Mutating a minibinder against a DsrE family protein

The target is a DsrE family protein from Bacteroidia.

Target sequence: MSANDKLTILWTTDNKDTVFNMLAMYALNSKNRGWWKHINIILWGASVKLVANDTQVQTEILEMLQSGITIEACQDCCENFGVASIITNLGITVRYMGIPLTEYLKNGEKILSI

Starting minibinder sequence: NFREAAGDLVPAAGPELRKLIVGIARVWRAIPFDQEGVDREPVRRAARRLEQLLEEARRLTSSPRVIRLFRRAVEAAIREIREVVQ

A model of the two together, with the target as the first chain:
């Protein structure tokens, strides 16, 4: 996979206005218009709690997954909030993300933090 | 509004119905970008597609409550896409 074909979005915010009006808008439009061949989203921090608890945000998650966007969540966050089952039932992969994120950064992958 | 109506559907919907929720959301999201000038045909096509999605939901569930929630989401989406053209 070419580094120019993949975007990784590190999603940390729990601000719904930012999610609806920037994050989901850009991810869905850029994926659907072919501007990025691959988009991966990492839920880390407050975003995990938001996704687990807010059904409007869950609608965006379902749309993203159906568009072919991959979504992963930090396992430590899921365990700390007690929401791993909810997150996996949405179709999100839960795993330990510390080493993967470090490798992405060291390899110079394109990462957008929100 | 549509986001509220769609959000109310998510807990009530299994996997097949969730695909239809996404179908509604995709139609709703596309209209601001598909509209060209004063041509209203894209809005008419979107409204017809949304009614088709409601009919598909009626075939997948007999629950009156779930059908009402789907109808509310479809009606909200239709109203909002028509407001784009004003």
């Amino acid at each position: 996979m070419s580094a120019n074909d993949k975007l990784t979005i590190l999603w940390t915010t729990d601000n719904k206005d930012t999610v609806f009006n920037m994050l989901a808008m850009y991810a869905l439009n850029s994926k659907n218009r072919g501007w990025w061949k691959h988009i991966n989203i990492i839920l880390w921090g407050a975003s995990v709690k938001l996704v687990a608890n807010d059904t409007q945000v869950q609608t965006e998650i379902l749309e993203m997954l159906q568009s072919g966007i991959t979504i992963e969540a930090c396992q430590d966050c899921c365990e700390n909030f007690g929401v791993a089952s909810i997150i996996t039932n949405l179709g999100i992969t839960v795993r330990y993300m510390g080493i993967p994120l470090t490798e992405y950064l060291k390899n110079g992958e394109k990462i957008l933090s929100i | 509004n549509f986001r509220e109506a769609a959000g109310d559907l998510v807990p009530a919907a299994g996997p097949e119905l969730r695909k239809l929720i996404v179908g509604i959301a995709r139609v709703w999201r596309a209209i601001p970008f598909d509209q060209e000038g004063v041509d209203r045909e894209p809005v008419r096509r979107a409204a017809r597609r949304l009614e088709q999605l409601l009919e598909e939901a009626r075939r997948l569930t007999s629950s009156p409550r779930v059908i009402r929630l789907f109808r509310r989401a479809v009606e909200a989406a239709i109203r909002e896409i028509r407001e784009v053209v004003q």

All structures and effects on binding described here are computed predictions, and none comes from a laboratory measurement.

Variant 1. With Pro11Ala in the binder's first helix and Arg26Ser in its second, the modelled interface improves. Pro11 rests against target Thr55, while Arg26 lies against target Glu63 and hydrogen-bonds to Ser67. Their smaller replacements only graze Thr55 and Glu63, but binder Arg18 gains a hydrogen bond to the backbone of target Asn89. Trimming the side chains may let the binder settle more favorably, though neither mutation can be credited alone. Both are carried forward.

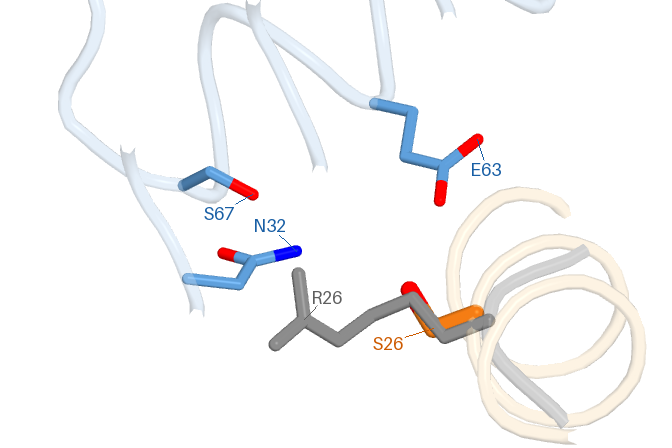
Arg26Ser is shown near target Asn32, Glu63 and Ser67, with the old side chain in gray, the new one in orange and target residues in blue. Throughout, dashed lines are the polar contacts of just the one model drawn; the text counts only contacts that most of the models share.

Variant 2. Arg3Ile and Glu4Tyr alter neighboring positions in the first helix, and the modelled interface deteriorates sharply. In the best design so far, Arg3 lies against target Phe20 and forms a salt bridge with Glu60, whereas Glu4 just brushes target Gln56. The variant cannot be placed reliably on the target. Isoleucine has no charge to pair with Glu60, a plausible cause, although the bulky tyrosine may contribute. Neither mutation is kept.

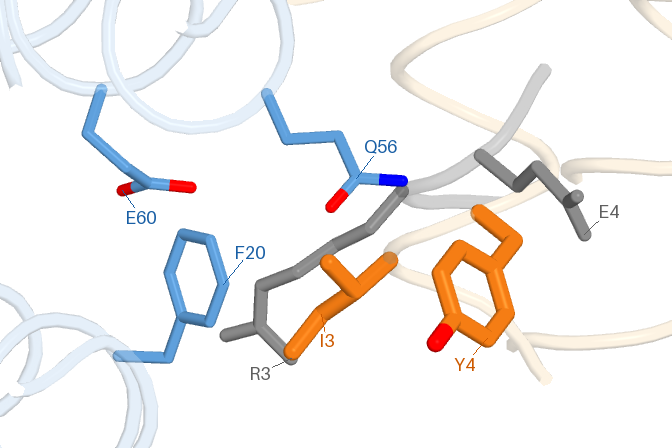
Arg3Ile and Glu4Tyr are shown with target Phe20, Gln56 and Glu60.

Variant 3. Combining Arg18Leu and Val22Ala in the second helix makes the modelled interface deteriorate greatly. Leu18 retains the contact with target Leu62, but its hydrocarbon side chain cannot hydrogen-bond to the Asn89 backbone. Ala22 keeps valine's contacts with target Leu62 and Gln66 and gives up Glu63. Meanwhile, binder Ala25 comes against Glu63 and binder Ala6 against target Thr59. The missing hydrogen bond may outweigh this new packing, but the pair does not separate the effects. It is discarded.

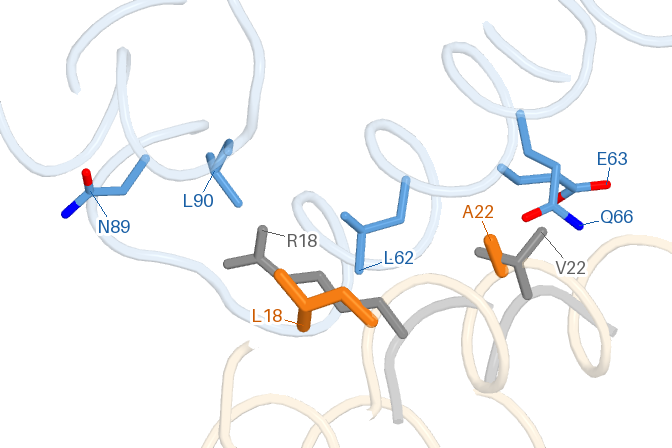
Arg18Leu and Val22Ala appear beside target Leu62, Glu63, Gln66, Asn89 and Leu90.

Variant 4. The first helix receives Asp8Asn and Ala11Ile, and the modelled interface deteriorates severely. Both original residues make only glancing contact with target Thr55, and after mutation no dependable binding arrangement emerges. A branched isoleucine could crowd Thr55, or removing the aspartate's charge could matter, but such light contacts do not settle the question. The best design so far stands.

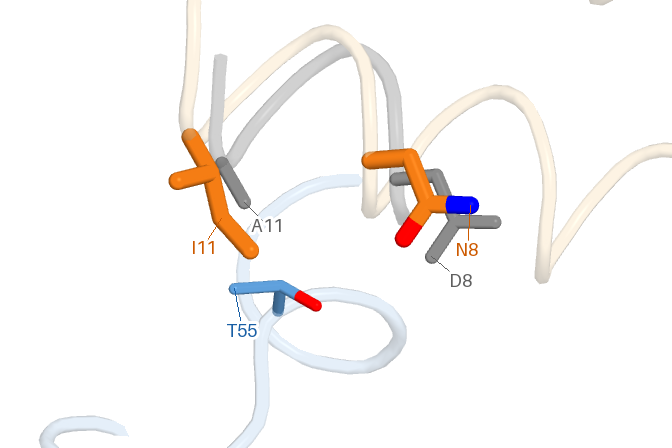
Asp8Asn and Ala11Ile are drawn next to target Thr55.

Variant 5. When Ala6Ser in the first helix accompanies Arg29Leu in the second, the modelled interface deteriorates markedly. Ala6 scarcely reaches target Thr59, but Arg29 sits against target Leu28 and Glu63 and forms salt bridges with Glu60 and Glu63. The variant's position on the target is uncertain. Losing the positive charge beside these glutamates seems the likelier cause, though a cost from serine cannot be excluded. Both mutations are dropped.

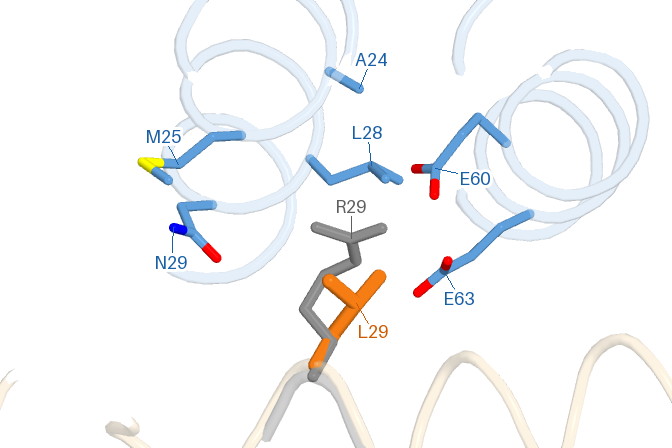
Arg29Leu is overlaid on the earlier design's pose, near target Leu28, Asn29, Glu60 and Glu63.

Variant 6. Gly7Gln in the first helix is paired with Lys19Asp in the second, and the modelled interface deteriorates steeply. The backbone of Gly7 hydrogen-bonds to target Thr55, while Lys19 only skims target Gln66. No convincing complex is predicted for the variant. Glycine allows a very close approach that glutamine would probably obstruct, and aspartate adds negative charge facing an already acidic target helix. Either could be responsible, and neither is retained.

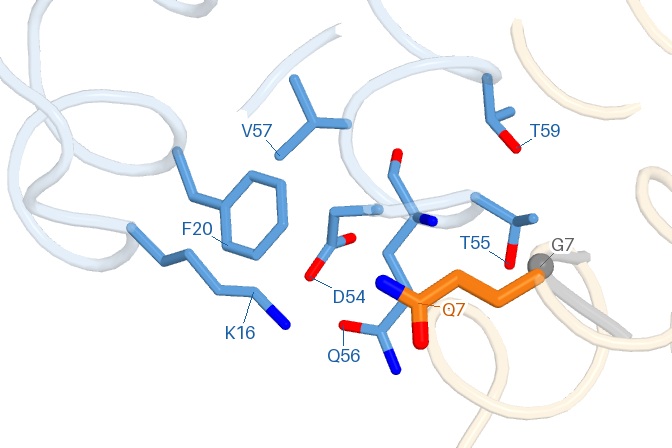
Gly7Gln is superimposed on the earlier design's pose, among target residues including Asp54, Thr55, Gln56 and Thr59.

Variant 7. Arg29Leu now appears alone, and the modelled interface again deteriorates sharply. The binder has no reliable placement, so this mutation is sufficient for a loss like that in variant 5. Leucine could in principle supply a nonpolar surface for target Leu28, but it cannot replace the salt bridges to Glu60 and Glu63. The site appears to need arginine's charge and reach, and Arg29 stays.

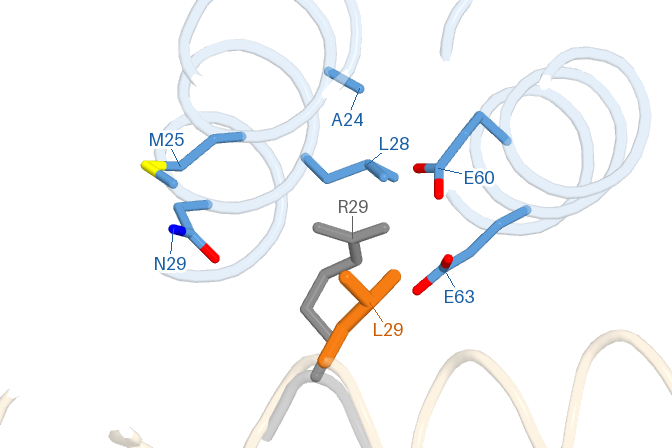
Arg29Leu is laid onto the earlier design's pose, with target Ala24, Met25, Leu28, Asn29, Glu60 and Glu63.

Variant 8. With Ala6Asn in the first helix and Lys19Gln in the second, the modelled interface deteriorates greatly. Asn6, like alanine, hardly touches target Thr59, and Gln19 loses lysine's faint contact with target Gln66. Binder Val10 also stops packing against Thr59. Asparagine is larger than alanine and less favorable in a helix, so it may disturb the seating of the next turn, although its effect is not isolated. The pair is set aside.

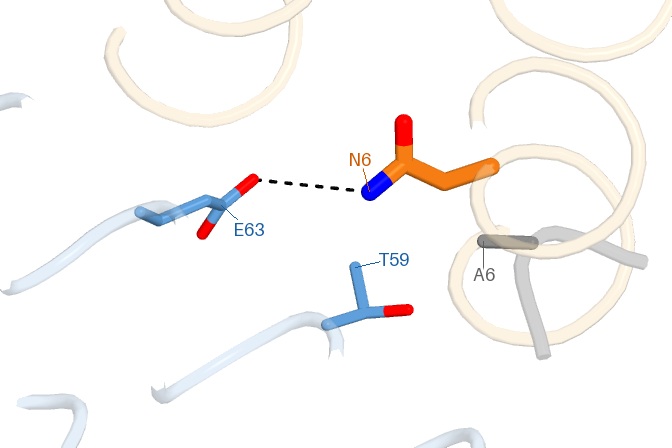
Ala6Asn is shown beside target Thr59 and Glu63.

Variant 9. Ala30Ser, in the second helix, leaves the modelled interface essentially unchanged. Neither alanine nor serine makes a persistent contact with the target, even though the position directly follows binder Arg29. The added hydroxyl apparently finds no partner across the interface, and the best design so far keeps its alanine.

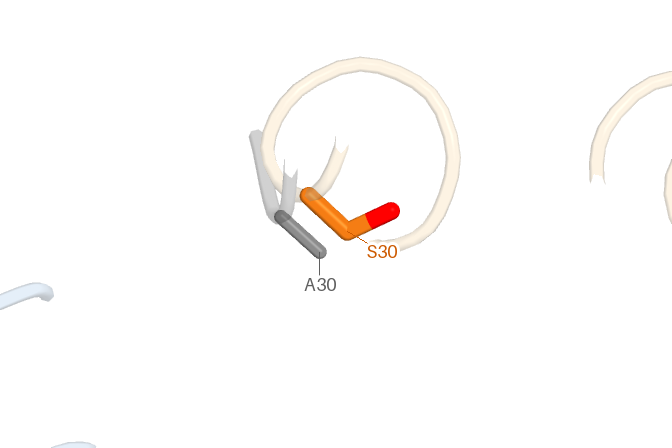
Ala30Ser is shown with no target residue close enough to be drawn.

Variant 10. Leu17Met in the second helix and Ile81Met in the fourth are introduced together, and the modelled interface improves. Neither position steadily touches the target before or after mutation, so direct contacts do not explain the gain. Flexible, unbranched methionines might adjust the packing of the binder's own helices, but this is conjecture, and their separate contributions are unknown. Both join the best design so far.

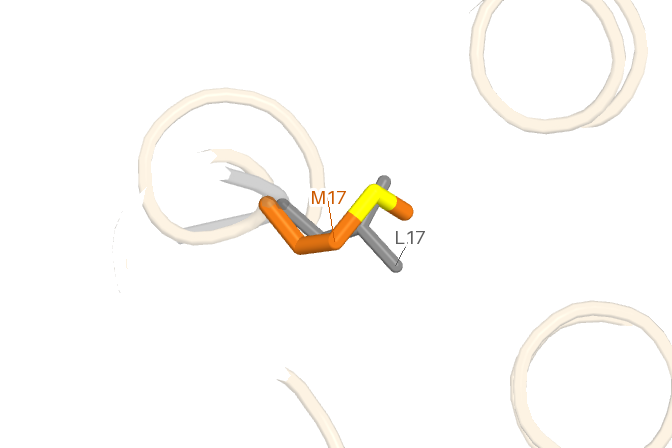
Leu17Met is shown on the binder, with no target residue near enough to include.

Variant 11. On its own, Val22Ala in the second helix improves the modelled interface. Alanine preserves the packing against target Leu62 and Gln66 and releases Glu63, which binder Ala25 now meets. Elsewhere, the preceding design's contact between binder Val10 and Leu62 disappears, as does its hydrogen bond from binder Ser26 to Glu63. The smaller side chain may let the helices fit together more comfortably. This result points to Arg18Leu as the liability in variant 3, although that design also lacks the methionines. Ala22 is carried forward.

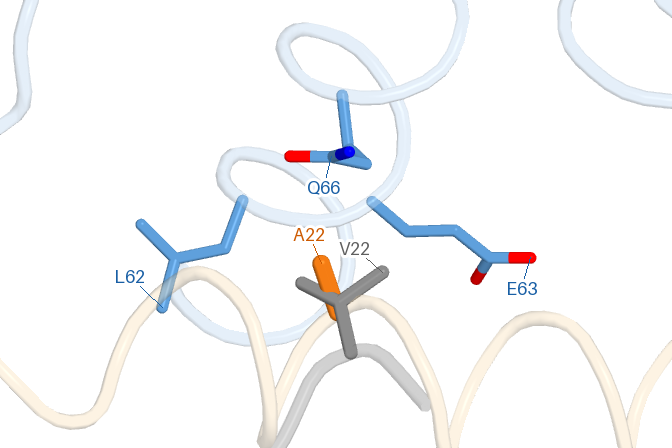
Val22Ala is drawn with target Leu62, Glu63 and Gln66.

Variant 12. After Ile21Val in the second helix, the modelled interface is about the same. Both residues lightly brush target Thr59 and Leu62. Valine retains isoleucine's branched, nonpolar character with one carbon fewer, and that carbon seems to contribute little to the interface. Ile21 remains in place.

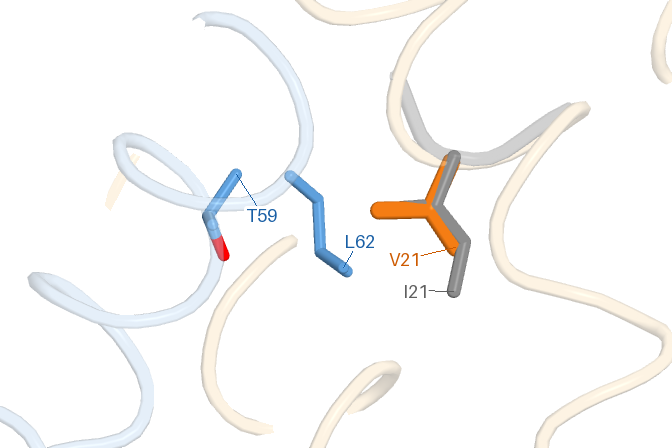
Ile21Val appears alongside target Thr59 and Leu62.

Variant 13. Arg3Val and Asp8Ser, both in the first helix, make the modelled interface deteriorate severely. The mutations remove the arginine that meets target Phe20 and pairs with Glu60, along with an aspartate that grazes target Thr55. The resulting binder finds no well-defined position. As in variant 2, a short nonpolar residue replaces Arg3, which strengthens the case for its salt bridge, though each variant carries a second mutation. Neither change is adopted.

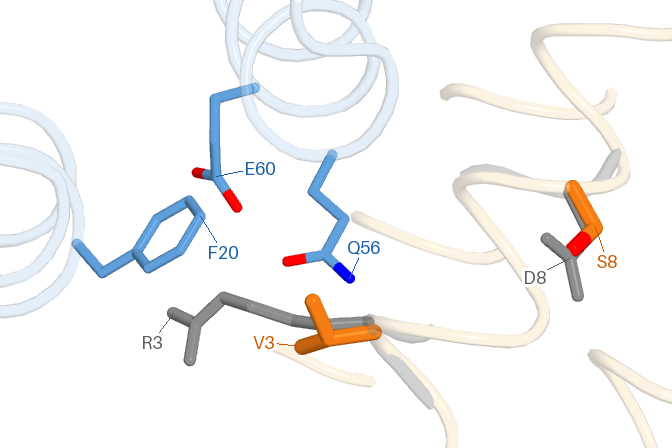
Arg3Val and Asp8Ser are overlaid on the earlier design's pose, with target Phe20, Gln56 and Glu60.

Variant 14. Ile21Trp and Ala22Leu enlarge adjacent residues of the second helix, and the modelled interface deteriorates drastically. Beforehand, Ile21 lies at the edge of contact with target Thr59 and Leu62, and Ala22 fits against Leu62 and Gln66. Afterward, no trustworthy arrangement of the complex is found. Added bulk probably holds the helices apart, consistent with the advantage of alanine over valine at position 22, but either mutation could be to blame. Both are rejected.

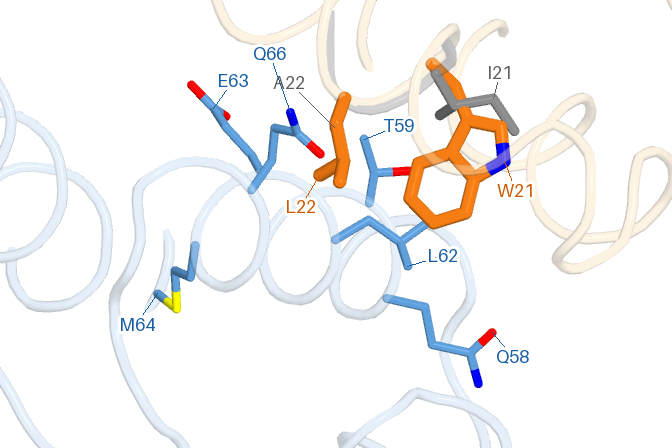
Ile21Trp and Ala22Leu are placed on the earlier design's pose, near target Thr59, Leu62, Glu63 and Gln66.

Variant 15. With Gly7Asn in the first helix and Ala22Arg in the second, the modelled interface deteriorates sharply. Gly7 brings its backbone within hydrogen-bonding distance of target Thr55, and Ala22 nestles against target Leu62 and Gln66. Their replacements leave the binding geometry unresolved. Although arginine might in principle pair with nearby target Glu63, both sites seem to offer little room. The effects cannot be separated, and the small residues stay.

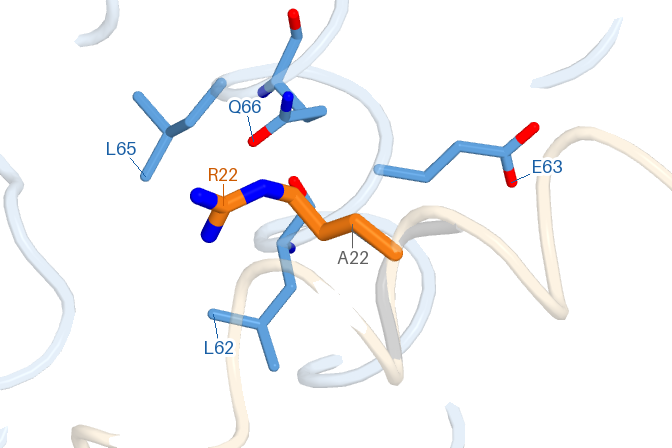
Ala22Arg is superimposed on the earlier design's pose, beside target Leu62, Glu63, Leu65 and Gln66.

Variant 16. The single mutation Arg18Met, in the second helix, causes the modelled interface to deteriorate greatly. Methionine still lies against target Leu62 but cannot donate a hydrogen bond to the backbone of Asn89. Leucine shows the same pattern in variant 3. With no accompanying mutation here, the result suggests that nonpolar packing is insufficient and that arginine's polar tip matters. Methionine is not kept.

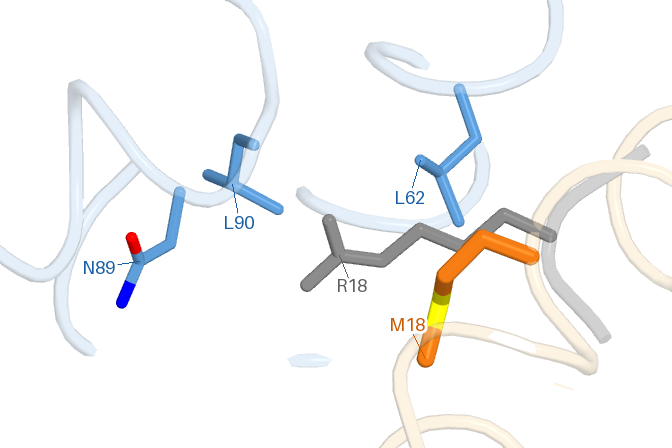
Arg18Met is shown with target Leu62, Asn89 and Leu90.

Variant 17. Arg18Lys conserves the positive charge at the same position, and the modelled interface deteriorates, though less than with methionine. Lysine maintains both the packing against target Leu62 and the hydrogen bond to the Asn89 backbone, so the contacts alone do not explain the loss. Arginine's longer reach and flat guanidinium group may give better bonding geometry. Arg18 is retained.

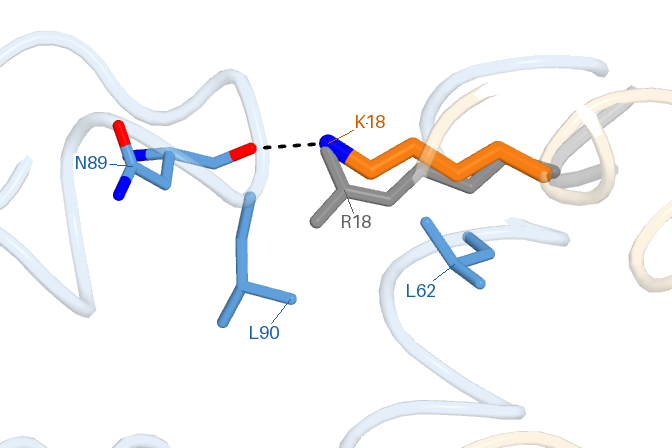
Arg18Lys is drawn beside target Leu62, Asn89 and Leu90.

The best design overall is variant 11, which carries Pro11Ala, Leu17Met, Val22Ala, Arg26Ser and Ile81Met. Its modelled interface improves greatly on that of the starting design and is predicted with confidence.

Final sequence: NFREAAGDLVAAAGPEMRKLIAGIASVWRAIPFDQEGVDREPVRRAARRLEQLLEEARRLTSSPRVIRLFRRAVEAAIREMREVVQ

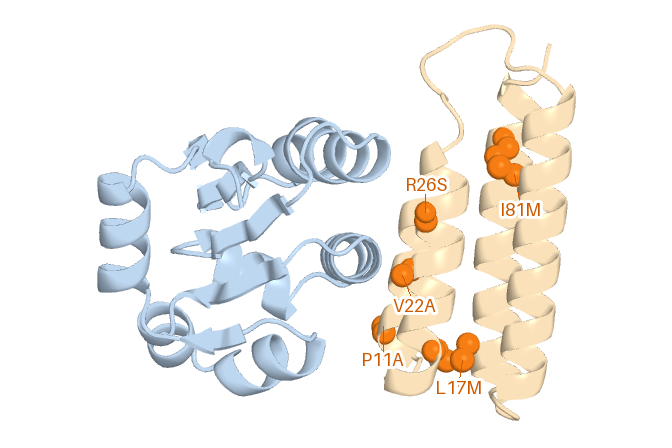
The whole final complex is shown with the target in pale blue, the binder in pale orange and the side chains that differ from the start as orange spheres.

Against this target, the predictions favor a binder face of small residues flanked by arginines. Binder Arg29 pairs with target Glu60 and Glu63 while resting on Leu28, and binder Arg18 lies against target Leu62 while reaching the Asn89 backbone. Single mutations support both, and even lysine falls short at position 18. Binder Arg3, which meets target Phe20 and Glu60, also appears important, although the evidence comes from paired mutations.

Between these arginines, the predictions favor side chains that allow a close approach. Binder Gly7 offers its backbone to target Thr55, and binder Ala6, Val10 and Ala11 together cover Thr55 and Thr59. Alanine is preferred to valine at binder position 22, against target Leu62 and Gln66, with binder Ala25 meeting Glu63. Ser26 is favored in combination with Ala11, and the methionines at 17 and 81 are favored as a pair despite making no steady target contact.

The changes to avoid, for predicted binding, are nonpolar replacements of the anchoring arginines and probably added bulk at binder positions 6, 7, 11, 21 and 22. Of these five positions, only 22 has its preference for a smaller side chain isolated by a single mutation.